# Fitting a nanobody to a response regulator

A methionine on a helix, with a glutamate one turn away, gives this site a flexible, greasy side chain beside a negative charge. It belongs to the target, a response regulator receiver domain-containing protein from Desulfotignum.

Target sequence: MIYAVLAAKDKQTFEKMAGVLQQSPMDIQWTDTGKSVLERISRAGEKGEKIDLVIMDETLADMTGRELVEQVTMTSPMTSCVAVSTLSADEFHETYEGYGVLMQLPPAPDAESGEKLVAILKKLNLIVI

Starting nanobody: QVQLQESGGGTVQPGGSLKLSCSAAPEIFSRFGIVGWFRQAPGQEREFVAGINLKRDKTYYADSVKGRFTISRDNAMNAVYLQMNSVKAEDTAVYYCAARGKDVEYVGFGLYVYWGQGTQVTVSS

Predicted structure:
Amino acid sequence: MIYAVLAAKDKQTFEKMAGVLQQSPMDIQWTDTGKSVLERISRAGEKGEKIDLVIMDETLADMTGRELVEQVTMTSPMTSCVAVSTLSADEFHETYEGYGVLMQLPPAPDAESGEKLVAILKKLNLIVI
Amino acid sequence: QVQLQESGGGTVQPGGSLKLSCSAAPEIFSRFGIVGWFRQAPGQEREFVAGINLKRDKTYYADSVKGRFTISRDNAMNAVYLQMNSVKAEDTAVYYCAARGKDVEYVGFGLYVYWGQGTQVTVSS
């Protein structure tokens, strides 16, 4: 079971991708701020629980997705990040290098995006089917 | 299996200084993207203290230690250090280092989290 938080200003942003992700053993929570993501991670840690994955839109209500990636990876090394970005592949790599981000997502990610993410999670042995 | 080694813990008086070290074998250290220090006092959860992104040479600190602690690295020694100055009673804890891999795409690995065994820091008057 993977515990995931999907963060976007608009709940509908990840709806199509989430439909594919839910076909895997994944518990999905939604929020619209980076602050809420960080609070959920902290609260889970206090209980000896975990947040395995954060998927964030490029811009949240209170911060950018890039700022959130930095905060999550620096304070919760057990948590993986997947980020939406309009950058080219080369620019994304340069901007996110060193944080161990799993993949880049296009804006308004769709079912294909979900399939690619599931494939990466399987390759990394984060999903057992 | 121990892959990170913390050292430098001990007893120190309030206002004093202590330097912690976190090291690994060269082949393991070269895979690190982020190294962080965490601490856990009795009856409390493990909390973030300081971190460094080794690729970008960027440092981060918890508000409680900002201005008193400094994180640094020495690539020749395959080590990251935590310089603790102006220590307080509330800094008493077991200090752990942890590391995260630098990139999935370039190193051909999944996400690693390496943890040390911890080193005790005791601030007593």
């Amino acid at each position: 079971m993977i515990y995931a938080v999907l963060a976007a200003k608009d709940k509908q942003t990840f709806e199509k991708m989430a439909g594919v992700l839910q076909q895997s053993p994944m518990d999905i929570q939604w929020t619209d701020t980076g602050k809420s993501v960080l609070e959920r991670i902290s609260r889970a840690g206090e209980k000896g629980e975990k947040i395995d994955l954060v998927i964030m839109d490029e811009t949240l209500a209170d911060m950018t997705g890039r700022e959130l990636v930095e905060q999550v990876t620096m304070t919760s090394p057990m948590t993986s990040c997947v980020a939406v970005s309009t950058l080219s592949a080369d620019e994304f790599h340069e901007t996110y290098e060193g944080y161990g981000v799993l993949m880049q997502l296009p804006p308004a990610p769709d079912a294909e995006s979900g399939e690619k993410l599931v494939a990466i999670l399987k390759k990394l042995n984060l999903i057992v089917i | 299996q121990v892959q990170l080694q913390e050292s430098g813990g001990g007893t120190v008086q309030p206002g004093g200084s202590l330097k912690l070290s976190c090291s690994a074998a060269p082949e393991i250290f070269s895979r690190f993207g982020i190294v962080g220090w965490f601490r856990q006092a009795p009856g409390q959860e493990r909390e973030f203290v300081a971190g460094i992104n080794l690729k970008r040479d960027k440092t981060y600190y918890a508000d409680s230690v900002k201005g008193r602690f400094t994180i640094s690295r020495d690539n020749a020694m395959n080590a990251v250090y935590l310089q603790m100055n102006s220590v307080k009673a509330e800094d008493t804890a077991v200090y752990y280092c942890a590391a995260r891999g630098k990139d999935v795409e370039y190193v051909g690995f999944g996400l690693y989290v390496y943890w040390g065994q911890g080193t005790q820091v005791t601030v007593s008057s």

Every structure and outcome here is a model's prediction, not a measurement. Numbering is sequential along each chain, not an antibody scheme. Each trial mutates the running best binder, and only improvements carry forward.

## Trial 1: G51→T + Y60→W + V107→E

In CDR2, G51 grazes target M74, while Y60 packs against it and hydrogen-bonds to target E70. V107, in CDR3, has no steady contact. Together, the mutations are expected to raise affinity greatly, and all carry forward.

T51 packs against target M74 and hydrogen-bonds to its backbone, W60 covers target Q71, M74 and T75, and E107 stays free. A closer grip on the helix probably helps, though the credit cannot be divided here.

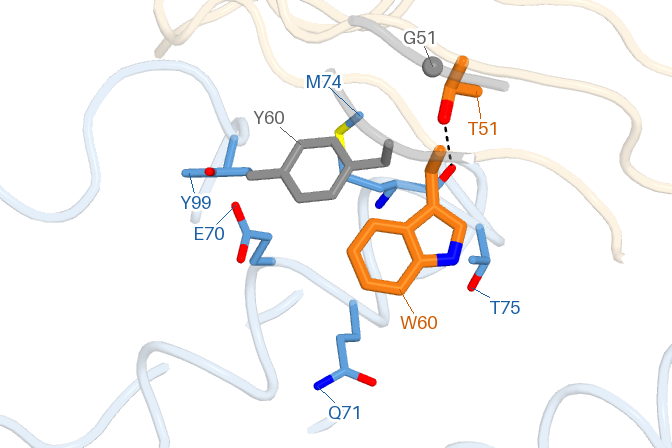
Y60→W + G51→T near target E70, Q71, M74 and T75, with old side chains gray, new ones orange and target residues blue. Dashes in these pictures mark polar contacts in a single prediction; some don't hold up in repeat predictions, and the text doesn't count them.

## Trial 2: Y112→V

Y112, in CDR3, only brushes target L124. Following Y112→V, the model predicts, this binder will bind more tightly, so it becomes the running best.

V112 rests against that leucine, suggesting that a compact hydrophobic side chain fits well here.

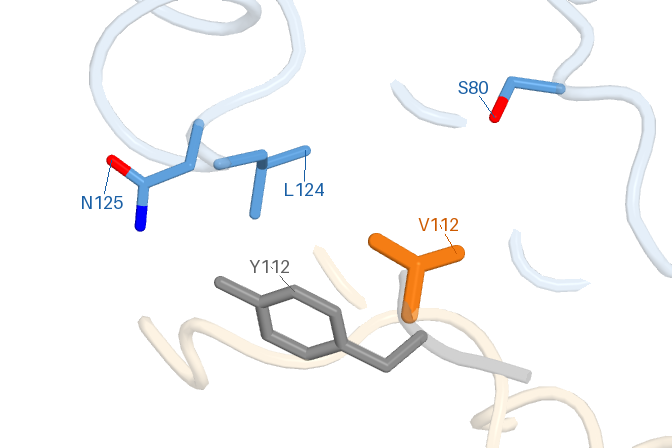
Y112→V near target S80, L124 and N125.

## Trial 3: T51→D + G110→V + V112→L

T51 holds target M74, while in CDR3, G110 skims target L124 and V112 leans on it. With these mutations, the modelled binder binds far more weakly.

The pose shifts, D51 lacks threonine's hydrogen bond, L112 loses steady contact and V110 adds none. A charged aspartate cannot donate a side-chain hydrogen bond, which may contribute.

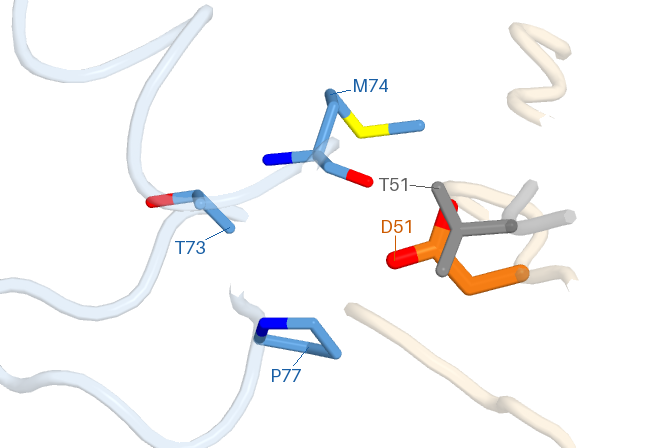
T51→D near target T73, M74 and P77.

## Trial 4: G33→N + K58→S

G33, in CDR1, just reaches target G98, and K58, in CDR2, forms a salt bridge with target E70. The pair of mutations is expected to lower affinity sharply.

N33 gains nothing, S58 loses the bridge, and the binder moves. Either the missing charge or the loss of glycine's flexibility could be responsible.

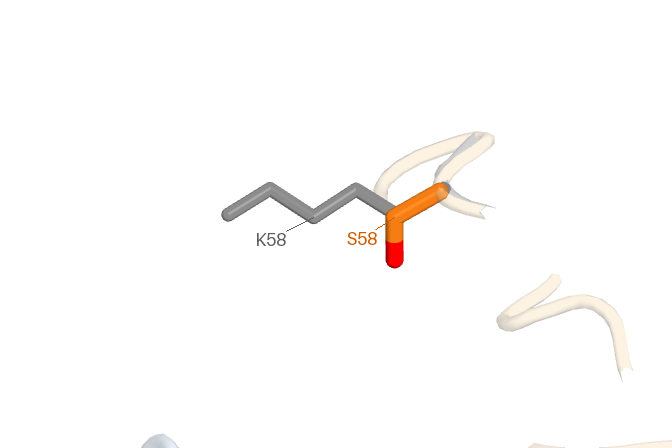
K58→S, with the old binder laid onto the new pose and no target residue near enough to draw.

## Trial 5: V104→K

V104, in CDR3, nestles against target G100, L102 and L124. The prediction is that, following V104→K, this binder will bind less tightly.

Of those partners, K104 keeps only L102. This nonpolar patch probably suits a short, greasy side chain better than a long, charged one.

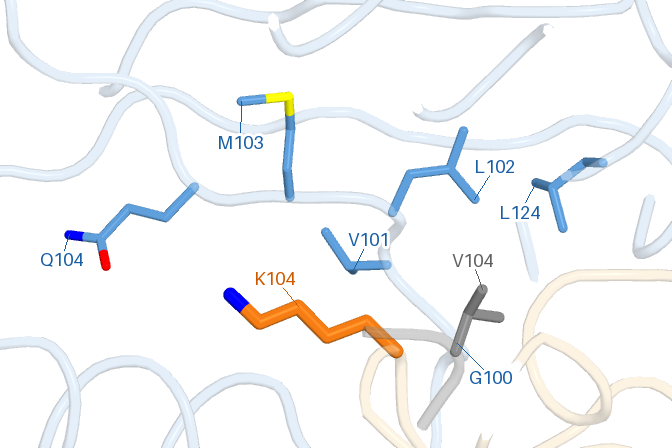
V104→K near target G100, L102 and L124.

## Trial 6: R100→W + D103→K + V112→Q

In CDR3, R100 hydrogen-bonds to target S80 and the target backbone at P77, Y99 and G100. D103 bonds to target H93, and V112 meets target L124. After the mutations, the binder binds much more weakly in the model.

In a shifted pose, W100 still touches target P77 but trades arginine's network for a bond to the backbone of target T73. K103 only grazes the target and Q112 disengages. Lost hydrogen bonds and lost packing plausibly both matter.

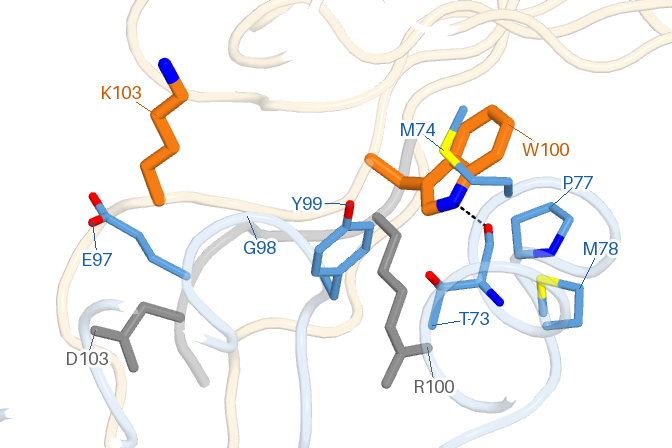
R100→W + D103→K near target T73, P77, E97 and G98.

## Trial 7: N53→S + G110→W

N53, in CDR2, touches target M74 and hydrogen-bonds to the backbone of target G98. G110 sits at the edge of target L124. These mutations are expected to reduce affinity substantially.

S53 keeps the packing but not the bond, W110 merely brushes target V101, and the pose changes. Serine may be too short, or tryptophan may distort CDR3.

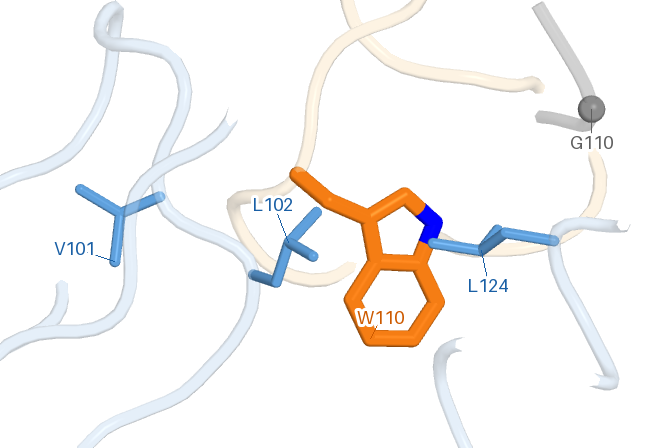
G110→W near target V101, L102 and L124, with the old binder laid onto the new pose.

## Trial 8: G101→V + K102→L

In CDR3, G101 lightly contacts target Y99 and G100, while K102 pairs backbone to backbone with target G98 and G100. Following both mutations, this binder is predicted to hold the target less tightly.

The binder shifts, its V101 has no steady contact, and its L102 touches target G98 without the pairing. Since leucine offers the same backbone groups, an altered loop shape seems likely.

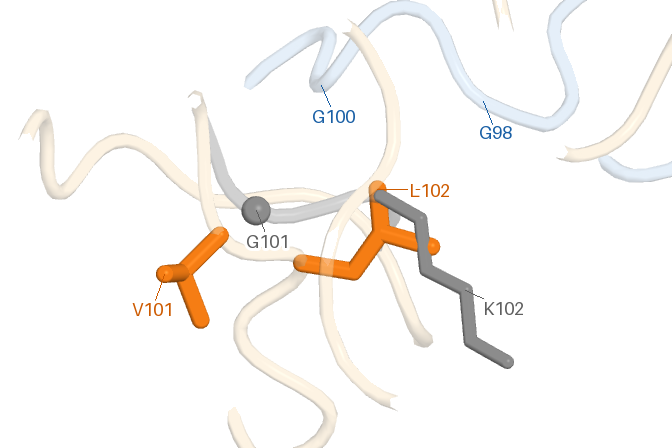
K102→L + G101→V near target G98 and G100.

## Trial 9: I52→V + R56→L + V112→Y

In CDR2, I52 grazes target M74, and R56 lies against target Y99 while hydrogen-bonding to the target backbone at E94, T95 and E97. V112 contacts target L124. With these mutations, computed binding is far weaker.

V52 changes little, Y112 now reaches target L124 and I127, and L56 retains only target Y99. Losing arginine's bonds at the end of a helix is a likely cause, alongside reversing trial 2.

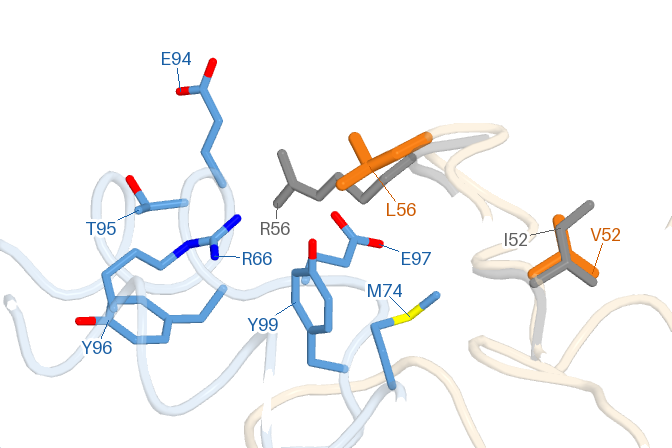
R56→L + I52→V near target M74, E94, T95, E97 and Y99.

## Trial 10: G33→S

G33 makes only glancing contact with target G98. G33→S in the binder is expected to lower affinity greatly.

S33 presses against that glycine, while binder K102 loses its backbone pairing and binder D103 its bond to target H93. Even a small side chain here appears to crowd CDR3.

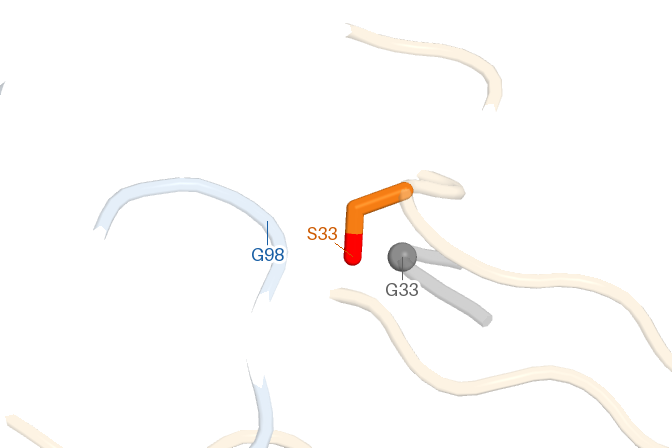
G33→S beside target G98.

## Trial 11: R56→F + G110→V

R56 bonds to the target backbone beside target Y99, and G110 skims target L124. Following these mutations, the model says, this binder will bind less tightly.

F56 keeps the tyrosine contact, but its ring cannot replace the hydrogen bonds, probably the same shortcoming as leucine's. V110 picks up target L124 as binder V112 releases it.

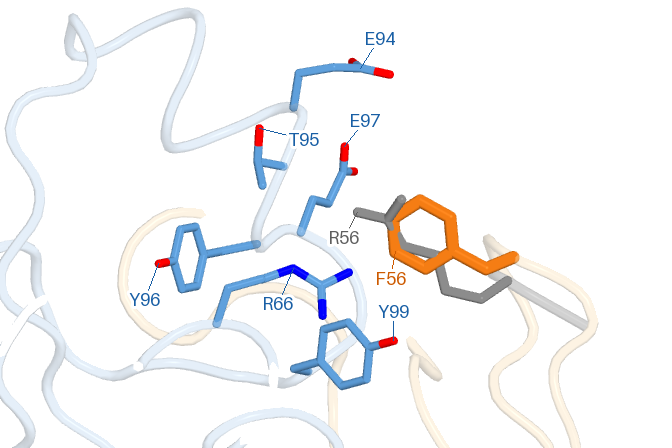
R56→F near target E94, T95, E97 and Y99.

## Trial 12: T51→G

T51 engages target M74 through packing and a backbone hydrogen bond. Following T51→G, the modelled binder binds far more weakly.

G51 has no steady contact, and binder I34 and N53 also lose the methionine. This reversal isolates threonine's value and suggests that it organizes its neighbors.

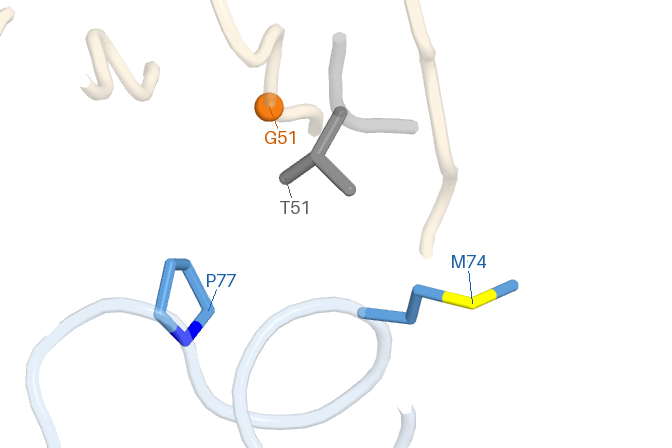
T51→G near target M74 and P77.

## Trial 13: W60→Y + D103→H + G108→E

W60 covers target Q71, M74 and T75. In CDR3, D103 bonds to target H93 and G108 has no steady partner. The combination is expected to lower affinity.

Y60 keeps those contacts and adds a hydrogen bond to target E70. H103 swaps aspartate's bond for packing against target F92, E108 stays free, and binder V112 loses target L124. The cost may therefore lie in CDR3.

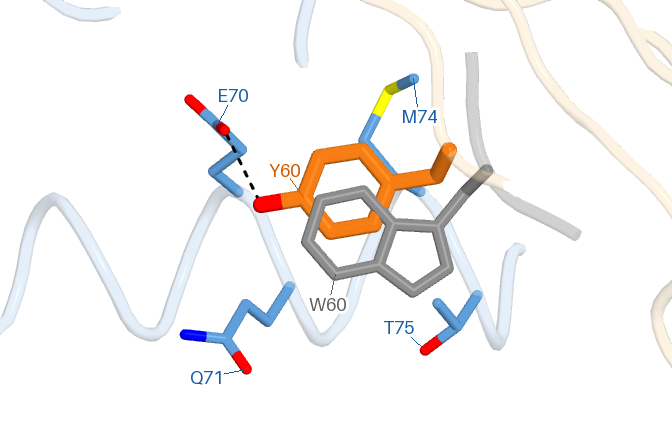
W60→Y near target E70, Q71, M74 and T75.

## Trial 14: W60→Y + E105→Q

W60 lies along the same helix, while E105, in CDR3, brushes target L102, M103 and Q104. Following this pair, the binder is predicted to bind more tightly, and both mutations carry forward.

Y60 gives up target T75 but hydrogen-bonds to target E70, against which binder K58 now packs. Q105 has no steady contact. The restored bond, the removal of a charge near nonpolar residues, or both may help.

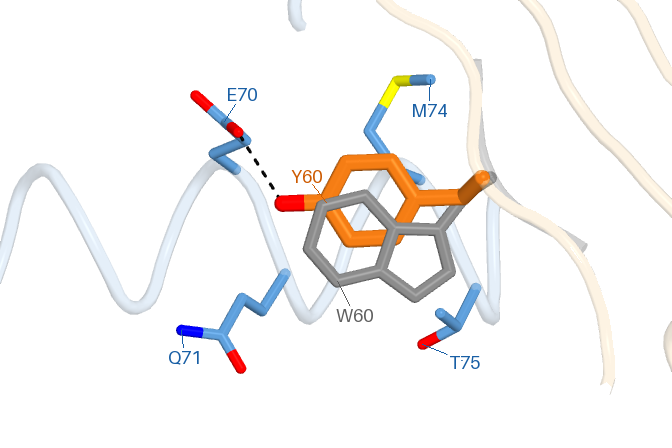
W60→Y beside target E70, Q71, M74 and T75.

## Trial 15: I34→A + K58→S + V113→D

I34, in CDR1, sits among target T73, M74 and Y99. K58 pairs with target E70, and V113, in CDR3, touches target M78. With these mutations, predicted binding is much weaker.

A34 and S58 barely reach the target, and D113 makes no steady contact. Losing hydrophobic packing and a salt bridge together probably explains the drop.

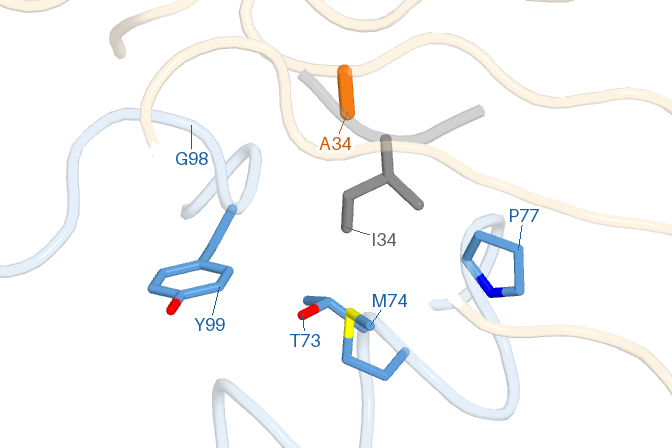
I34→A near target T73, M74, G98 and Y99.

## Trial 16: I34→S + T51→G

I34 and T51 both press on target M74, with I34 also meeting target T73 and Y99. The two mutations are expected to cut affinity sharply.

S34 keeps the methionine and bonds to the backbone of target G98, while G51 hardly makes contact. Removing threonine is costly alone in trial 12, so serine's share is unclear.

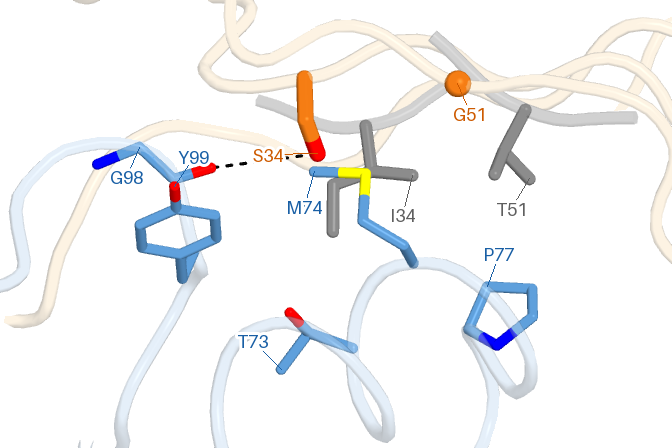
I34→S + T51→G near target T73, M74, G98 and Y99.

## What this target wants

The best design comes from trial 14 and is predicted to bind far more strongly than the start. It carries G51→T + E105→Q + V107→E + Y112→V, with Y60 restored.

Final sequence: QVQLQESGGGTVQPGGSLKLSCSAAPEIFSRFGIVGWFRQAPGQEREFVATINLKRDKTYYADSVKGRFTISRDNAMNAVYLQMNSVKAEDTAVYYCAARGKDVQYEGFGLVVYWGQGTQVTVSS

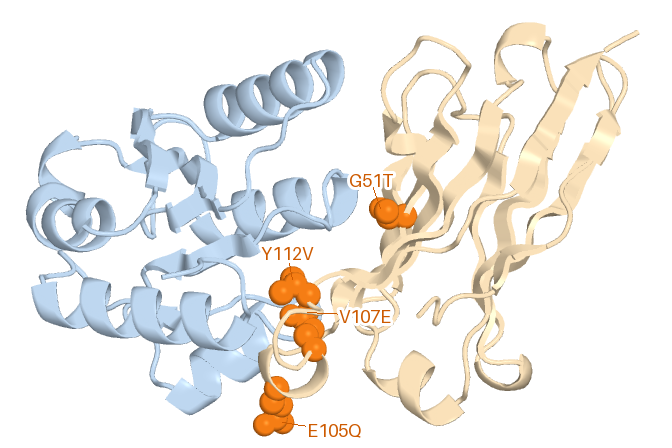
The final complex, with the target pale blue, the binder pale orange and side chains that differ from the start as orange spheres.

The predictions favor a binder that surrounds target M74, above all with a threonine at position 51 that both packs and hydrogen-bonds. They also favor compact hydrophobic side chains at binder positions 104 and 112, facing target L102 and L124, and glycine at 33. Single mutations support each choice.

Combined mutations give less direct support to hydrophobic residues at binder positions 34 and 113, and to K58 and Y60 facing target E70. They likewise favor hydrogen bonds to the target backbone from binder N53, R56, R100 and the main chain of K102.

The designs that fare worse in the predictions add a side chain at 33, remove the one at 51, put charge against nonpolar patches, or exchange the hydrogen-bonding arginines for greasy bulk.